# Stepwise mutation of an antibody Fv against the molybdopterin synthase sulfur carrier subunit

The target was the bacterial molybdopterin synthase sulfur carrier subunit.

Target sequence: MKQIKMLYFAKLKEETGVDSETVSTSAHTAANLYDELRDRYLFSLDSSVTQVAINEEFATMNTELTDGDQVVFIPPVAGG

Starting Fv, numbered sequentially along each chain: VH: QVQLQQSGPELVRPGASVKISCKASGYGANDLAINWVKQRPGQGLEWIGWIIIPFSLAKYNEKFKGKATLTVDKSSSTAFMQLSSLTSEDSAVYFCATSDDGGFYYWGQGTTVTVSS VL: DIVMTQAAFSNPVTLGTSASISCRSSKSLTHKSGIIFFYWYLQRPGQSPQLLIYRASNRFSGVPDRFSGSGSGTDFALRISRVEAEDVGVYYCGQGLEDPATFGTGTKLELK

Folding the sequences together gives this model.
Amino acid sequence: MKQIKMLYFAKLKEETGVDSETVSTSAHTAANLYDELRDRYLFSLDSSVTQVAINEEFATMNTELTDGDQVVFIPPVAGG
Amino acid sequence: QVQLQQSGPELVRPGASVKISCKASGYGANDLAINWVKQRPGQGLEWIGWIIIPFSLAKYNEKFKGKATLTVDKSSSTAFMQLSSLTSEDSAVYFCATSDDGGFYYWGQGTTVTVSS
Amino acid sequence: DIVMTQAAFSNPVTLGTSASISCRSSKSLTHKSGIIFFYWYLQRPGQSPQLLIYRASNRFSGVPDRFSGSGSGTDFALRISRVEAEDVGVYYCGQGLEDPATFGTGTKLELK
């Protein structure tokens, strides 16, 4: 189990109801974590339209998670 | 609904820098993606980049890397764009706009930057 | 970059009649999710742009129902029924599918 610091933005912040949380997860990639959270909170957007930043740097949804990572999922924005 | 208020017009010399602001107000103003768009006189629209107000995460159009620097002051819900090494090609109206789902939903009034020798 | 193509001028229109403005993209704007990343904006003289239509066919809040958007893939149109004087301006199409976001060069709507 990894401890991931989640930061929520825009639509996802509305859907979770919180700015941030620490998540205990066995998810391997950012996409796996997104799908886990989507099932929990019923996010309206699937991972194919969502960007991710890990530790203040843009990454891909296929990026492997490391214990203690800070993760932000970014719903569609211009230029995306 | 969100309102965007931009800083006033700037008259600057070639080679200088200028920093213009975009203050967001209204519901959700602290949770936005702010985009910057350039419009030269009689020209169309050109996307510069965006920054997310809650975080220091920005993306740039490759054409504007090195020219534009985007920053944010989260406590005031204000985004900034600095333009460096100004030339006459930088004379334009610059708009800020919020984005959602890839579209530009609310726009500021524009800031005119005039680069004059 | 995705190129957005639109004519520089529409035919001048008489008040109360309809107008149609076309836009073509260099690639499909339909994402695998089914979302169409296509938008219409109006810039009235001396004003900033304003959103009219999002995701190809949805009117933004406060936009009159005489504006309607259509199209998919690469071909899109904006229809304005019962044109009013306040509809004069430049209409831009835009895409948000790929970085960088890009706009058409604008189509000017003029009254006879």
């Amino acid at each position: 189990m990894k401890q991931i610091k989640m930061l929520y933005f825009a639509k996802l912040k509305e859907e979770t109801g919180v700015d941030s949380e620490t998540v205990s997860t066995s998810a391997h990639t950012a996409a796996n974590l997104y799908d886990e959270l989507r099932d929990r909170y019923l996010f309206s957007l699937d991972s194919s339209v969502t960007q991710v930043a890990i530790n203040e740097e843009f990454a891909t949804m296929n990026t492997e998670l490391t214990d203690g990572d800070q993760v932000v999922f970014i719903p569609p924005v211009a230029g995306g | 609904q969100v309102q965007l208020q931009q800083s006033g017009p700037e008259l600057v010399r070639p080679g200088a820098s200028v920093k213009i602001s975009c203050k967001a107000s209204g519901y959700g103003a602290n949770d936005l993606a702010i985009n910057w768009v350039k419009q030269r006189p009689g020209q169309g629209l050109e996307w510069i980049g965006w920054i997310i107000i809650p975080f220091s995460l920005a993306k740039y159009n490759e054409k504007f890397k090195g020219k534009a620097t985007l920053t944010v002051d989260k406590s005031s819900s204000t985004a900034f764009m600095q333009l460096s090494s100004l030339t006459s090609e930088d004379s334009a109206v610059y708009f800020c706009a919020t984005s959602d789902d890839g579209g530009f939903y609310y726009w500021g009034q524009g800031t005119t930057v005039t680069v004059s020798s | 970059d995705i190129v957005m193509t639109q004519a520089a001028f529409s035919n001048p229109v008489t008040l109360g009649t309809s107008a149609s403005i076309s836009c073509r993209s260099s690639k499909s704007l339909t994402h695998k999710s089914g979302i169409i990343f296509f938008y219409w904006y109006l810039q009235r003289p001396g004003q900033s742009p304003q959103l009219l239509i999002y995701r190809a066919s949805n009117r933004f809040s406060g936009v009159p129902d005489r504006f309607s958007g259509s199209g998919s893939g690469t071909d899109f149109a904006l229809r304005i029924s019962r044109v009013e004087a306040e509809d004069v301006g430049v209409y831009y199409c835009g895409q948000g599918l790929e970085d960088p976001a890009t706009f058409g060069t604008g189509t000017k709507l003029e009254l006879k």

Every structure and binding outcome described here was computed, and none was measured in an experiment.

## Step 1: VH Ala33 to Leu

Mutating VH Ala33 to Leu in CDR-H1 reduced predicted binding. Alanine rested against target Val77, and leucine touched that same residue without finding another partner. The methyl group may already have filled the available space. The starting design remained the incumbent, the best design so far.

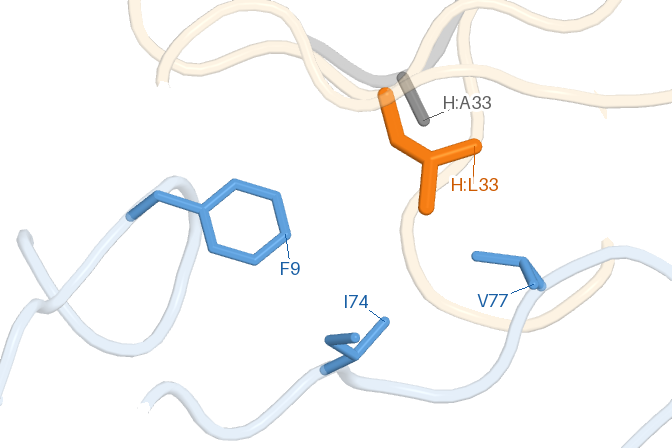
VH Ala33 to Leu near target Phe9, Ile74 and Val77, with the old side chain in gray, the new one in orange and target residues in blue. In every panel, a dashed line is a polar contact in that particular model; some don't hold up in repeat predictions, and the text doesn't count them.

## Step 2: VH Asn35 to Gln

With VH Asn35 changed to Gln in CDR-H1, predicted binding was unchanged. Asparagine only grazed target Ala78, and glutamine, one methylene longer, only grazed Val77. Neither amide engaged the target firmly, and the incumbent stayed.

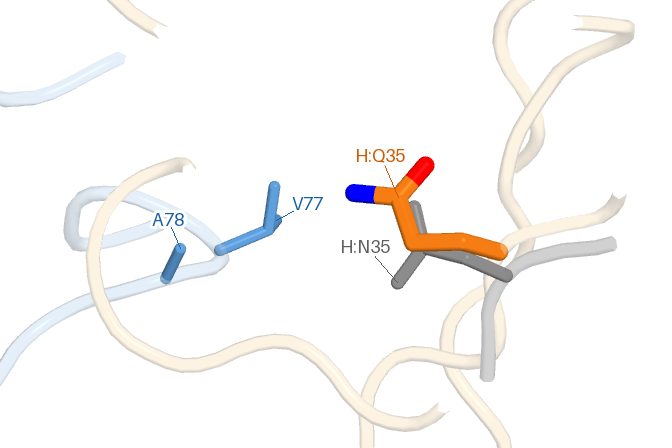
VH Asn35 to Gln beside target Val77 and Ala78.

## Step 3: VH Leu57 to Gly

Replacing VH Leu57 with Gly in CDR-H2 gave a large predicted loss. Leucine had lain against target Ala53, Glu56 and Phe58, whereas glycine merely brushed Glu56 and Phe58. Nearby VH Phe55 also changed partners, leaving target Leu7 and Phe9 for Ala53, Glu56 and Ile74.

Removing the leucine probably opened a gap that the phenyl ring could cover only by abandoning its own hydrophobic site. The incumbent kept Leu57.

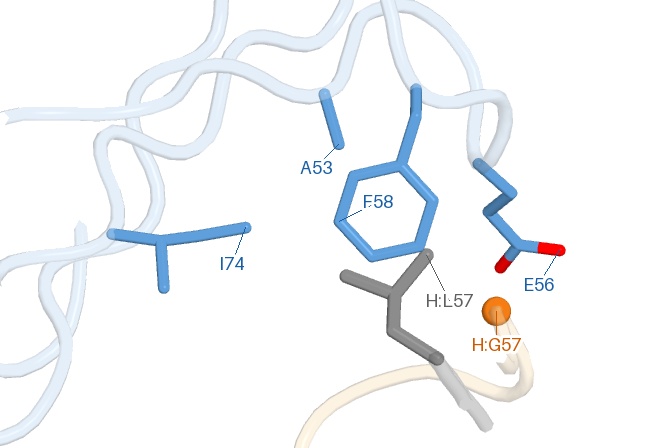
VH Leu57 to Gly with target Ala53, Glu56, Phe58 and Ile74.

## Step 4: VH Phe55 to Ser

The design carrying VH Phe55 to Ser, also in CDR-H2, was predicted to bind more weakly. The ring had covered a nonpolar patch formed by target Leu7, Phe9 and Val72. Small, polar serine made no lasting contact with the target, so the likely cost was leaving that patch uncovered. The mutation was dropped.

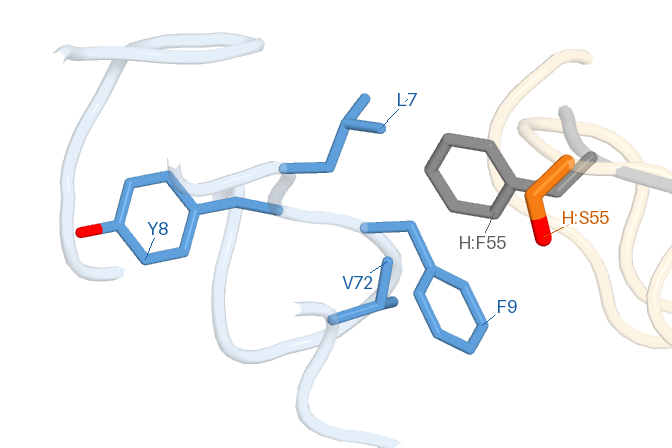
VH Phe55 to Ser facing target Leu7, Tyr8, Phe9 and Val72.

## Step 5: VH Asp101 to Asn

Changing VH Asp101 to Asn in CDR-H3 had essentially no predicted effect. Both residues formed a backbone-to-backbone hydrogen bond with target Pro76, a bond that does not require a charged side chain. Asparagine also leaned on that proline, VH Ser99 met target Ala78, and VL Asp99 gained a hydrogen bond to the backbone of target Gly80. These additions brought no clear advantage, and the incumbent was retained.

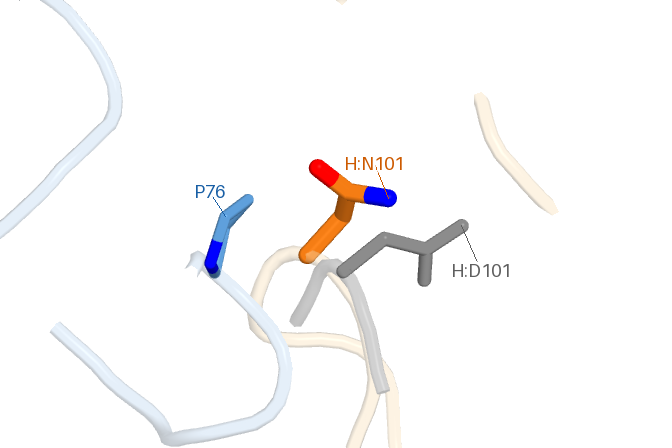
VH Asp101 to Asn next to target Pro76.

## Step 6: VL Lys32 to Ser

Predicted binding stayed about level when VL Lys32 in CDR-L1 became Ser. Neither side chain held a stable contact with the target, so shortening it and removing its charge apparently mattered little. The incumbent kept its lysine.

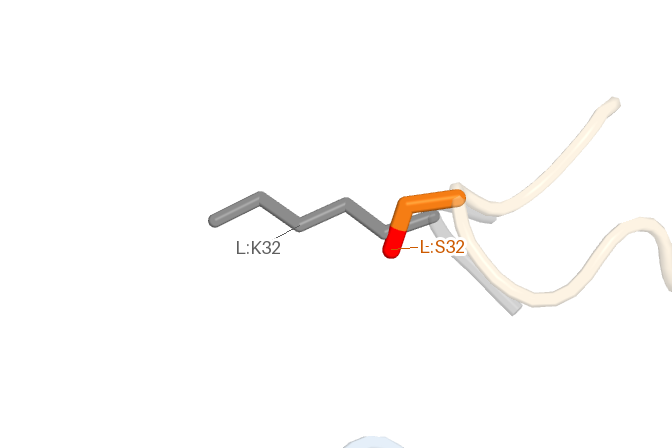
VL Lys32 to Ser, with no target residue near enough to be drawn.

## Step 7: VH Trp50 to Leu

Mutating VH Trp50 to Leu in CDR-H2 left predicted binding roughly unchanged. Tryptophan had pressed against target Phe58 and Val77 and hydrogen-bonded to the backbone of Ala78. Leucine, which has no side-chain donor, simply sat against Ala78. VH Leu57 also lost target Ala53, and VH Phe104 lost target Ala78.

The contacts do not explain why these losses were tolerated, a reminder that a well-connected residue is not necessarily indispensable. The incumbent stood.

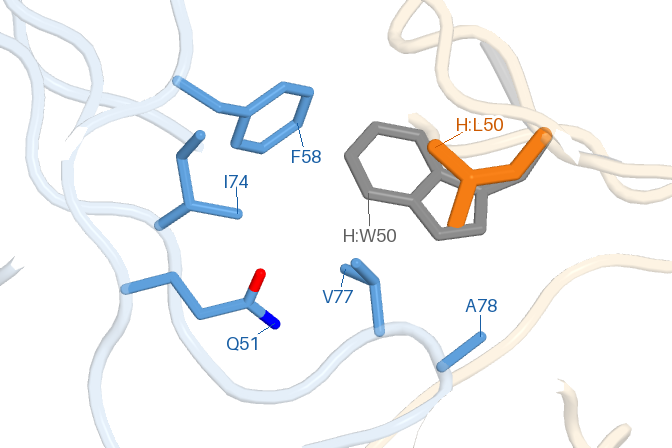
VH Trp50 to Leu among target Gln51, Phe58, Ile74, Val77 and Ala78.

## Step 8: VH Ala33 to Phe

For VH Ala33 to Phe in CDR-H1, the predicted effect was negative. The ring kept alanine's contact with target Val77 and reached Phe9 and Ile74 as well. Elsewhere, however, VH Asp101 lost its backbone hydrogen bond with target Pro76, VL His31 lost its hydrogen bond to the backbone of target Ser48, and VH Phe104 came away from target Ala78.

Together with the leucine in step 1, this suggested a tight space in which extra bulk costs more than it contributes. Ala33 was kept.

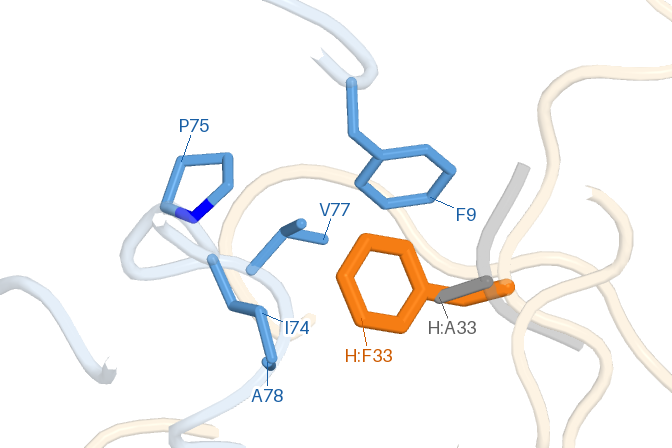
VH Ala33 to Phe with target Phe9, Ile74, Pro75, Val77 and Ala78.

## Step 9: VL Asp99 to Asn

Changing VL Asp99 to Asn in CDR-L3 improved predicted binding. Both side chains lay against target Gly79, so the contacts alone did not account for the difference.

The mutation removed a negative charge while preserving shape. Because the target chain ends at the next residue, Gly80, one possible explanation is reduced repulsion from its terminal carboxylate. This design became the incumbent, and VL Asn99 was carried forward.

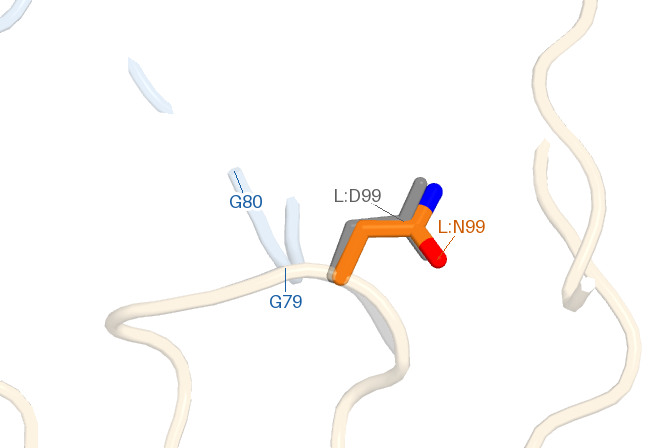
VL Asp99 to Asn beside target Gly79 and Gly80.

## Step 10: VH Gly102 to Lys

Mutating VH Gly102 to Lys in CDR-H3 produced a predicted gain. Glycine had skimmed target Pro76, Val77 and Ala78, while lysine made no persistent contact of its own. Around it, framework residue VH Trp47 and VH Trp50 both met target Gly79, and VH Asp101 settled against target Pro76. VH Trp50 gave up its hydrogen bond to the backbone of target Ala78, and VH Ile52 left target Ile74.

The benefit therefore seemed indirect. Replacing flexible glycine may have reshaped the loop and reseated the target's C-terminal tail, and the positive charge may have suited the nearby terminus. The new incumbent carried both VL Asn99 and VH Lys102.

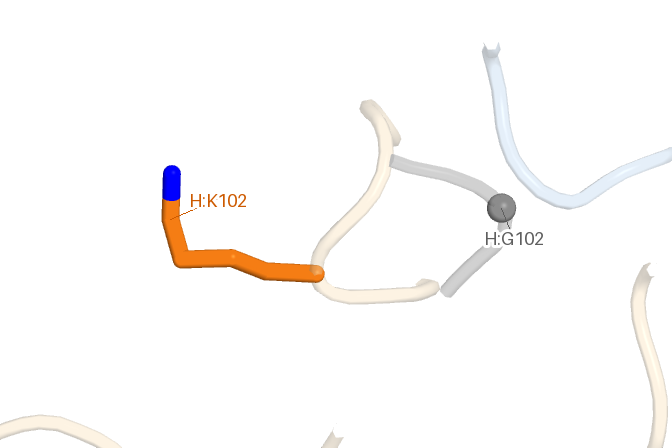
VH Gly102 to Lys, with the old binder laid onto the new pose and no target residue close enough to be drawn.

## Step 11: VH Gly103 to Arg

With VH Gly103 mutated to Arg in CDR-H3, the design was predicted to bind more weakly than the incumbent. Glycine had only brushed target Ala78, whereas arginine pressed on Pro76 and Gly79. VH Ile52 regained target Ile74, but VH Trp50 lost target Gly79, and both VH Asp101 and VL Phe37 lost their packing against target Pro76.

Arginine appeared to displace existing partners of the tail, so a long, basic side chain was not useful everywhere in this loop. Gly103 stayed.

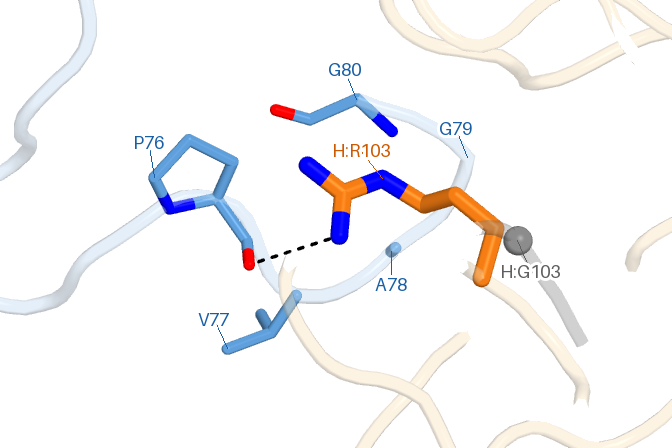
VH Gly103 to Arg along target Pro76, Val77, Ala78, Gly79 and Gly80.

## Step 12: VL Lys32 to Ser

Made in the current incumbent, VL Lys32 to Ser in CDR-L1 again left predicted binding unchanged. Lysine now just reached target Ser48, and serine had no consistent partner. Such a marginal contact was apparently dispensable, and the mutation was not adopted.

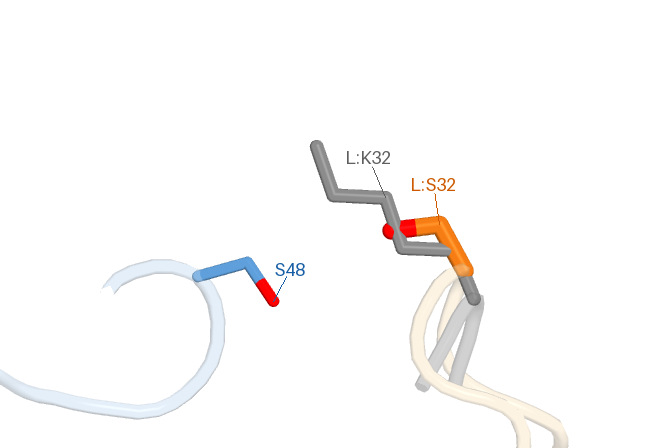
VL Lys32 to Ser near target Ser48.

## Step 13: VL Gly96 to Asp

Replacing VL Gly96 with Asp in CDR-L3 was expected to hurt binding. Glycine had lightly touched target Ala78 and Gly80, and aspartate sat firmly against Ala78. VH Trp50 recovered its hydrogen bond to that residue's backbone, and VH Ile52 returned to target Ile74. Meanwhile, target Gly79 lost contact with VH Trp50 and VL Ala101, and target Gly80 with VL Asn99.

The end of the tail thus seemed less well held. Added bulk, a negative charge near the terminus, or both could have been responsible. The incumbent was unchanged.

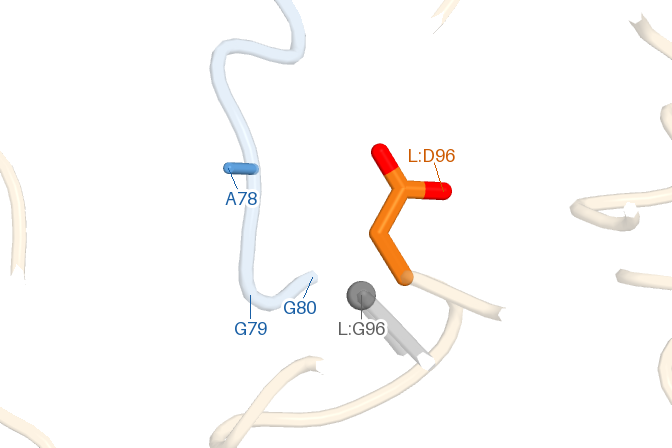
VL Gly96 to Asp with target Ala78, Gly79 and Gly80.

## Step 14: VH Phe55 to Thr

For VH Phe55 to Thr in CDR-H2, predicted binding was about the same as the incumbent's. Threonine gave up the ring's contacts with target Leu7 and Phe9 but held on to Val72, and VH Ile52 picked up target Ile74.

Unlike the serine in step 4, threonine has a methyl group, which may have preserved enough nonpolar contact. The two were tested in different backgrounds, however, so the comparison was only suggestive. Phe55 was retained.

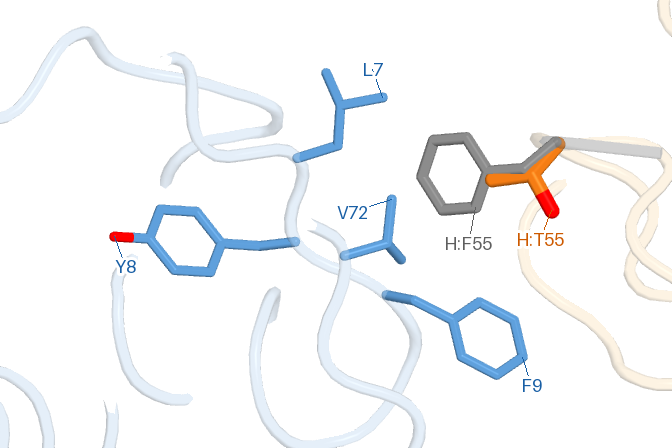
VH Phe55 to Thr facing target Leu7, Tyr8, Phe9 and Val72.

## Step 15: VH Asp101 to Gly

Mutating VH Asp101 to Gly in CDR-H3 led to a predicted loss. Aspartate had both rested on target Pro76 and shared a backbone hydrogen bond with it, while glycine only skimmed Pro76 and Gly80. VH Trp47 and VH Trp50 lost target Gly79, and VL Asn99 lost target Gly80. New contacts, of VH Trp50 with target Ala78, VH Ile52 with target Ile74 and VL Tyr39 with target Gly80, did not compensate.

Since asparagine had been tolerated in step 5, the position probably needed a side chain to steady the loop more than it needed a charge. The incumbent held.

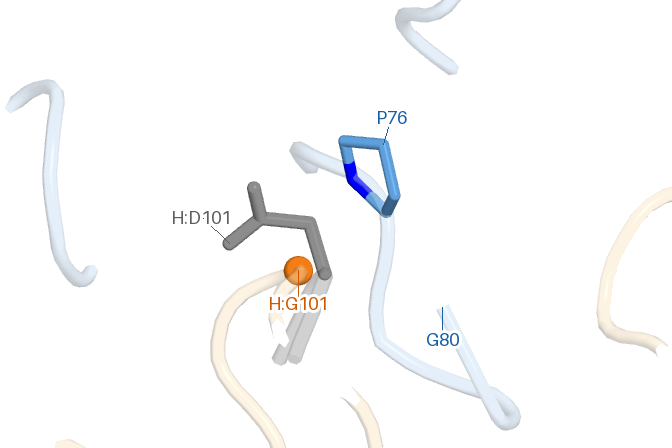
VH Asp101 to Gly near target Pro76 and Gly80.

## The final design and what the target wants

The best design overall was the incumbent from step 10, carrying VL Asp99 to Asn and VH Gly102 to Lys. It was predicted to bind far more tightly than the starting Fv, and its interface was modelled with confidence.

Final sequence: VH: QVQLQQSGPELVRPGASVKISCKASGYGANDLAINWVKQRPGQGLEWIGWIIIPFSLAKYNEKFKGKATLTVDKSSSTAFMQLSSLTSEDSAVYFCATSDDKGFYYWGQGTTVTVSS VL: DIVMTQAAFSNPVTLGTSASISCRSSKSLTHKSGIIFFYWYLQRPGQSPQLLIYRASNRFSGVPDRFSGSGSGTDFALRISRVEAEDVGVYYCGQGLENPATFGTGTKLELK

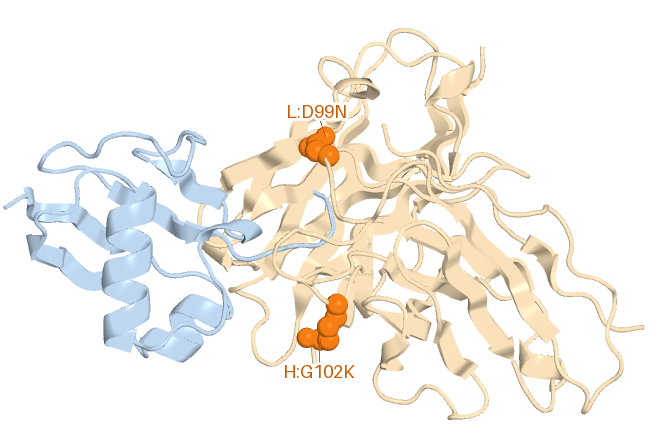
The whole final complex, with the target in pale blue, the binder in pale orange and the side chains that differ from the start as orange spheres.

The predictions favored nonpolar cover for the body of the target. VH Leu57, against target Ala53, Glu56 and Phe58, was the costliest side chain to remove among those tested. VH position 55 suited phenylalanine or threonine, both of which reached target Val72, while VH Trp50 could give way to leucine. VH Asp31, Ile52 and Pro54 gathered around target Phe9, and hydrogen bonds joined VH Asp31 to the target's Ala10 backbone, VH Lys59 to its Gln51 and VL His31 to its Ser48 backbone, although none of these binder residues was varied.

Along the target's tail, from Pro76 to Gly80, the predictions favored a close, uncrowded fit. That meant small residues at VH 33, VH 103 and VL 96, aspartate or asparagine at VH 101 to keep the backbone bond with target Pro76, neutral asparagine at VL 99, and lysine over glycine at VH 102. They argued against glycine at VH 57 or VH 101, serine at VH 55, bulk beside the tail and, more tentatively, acidic side chains near the target's C terminus.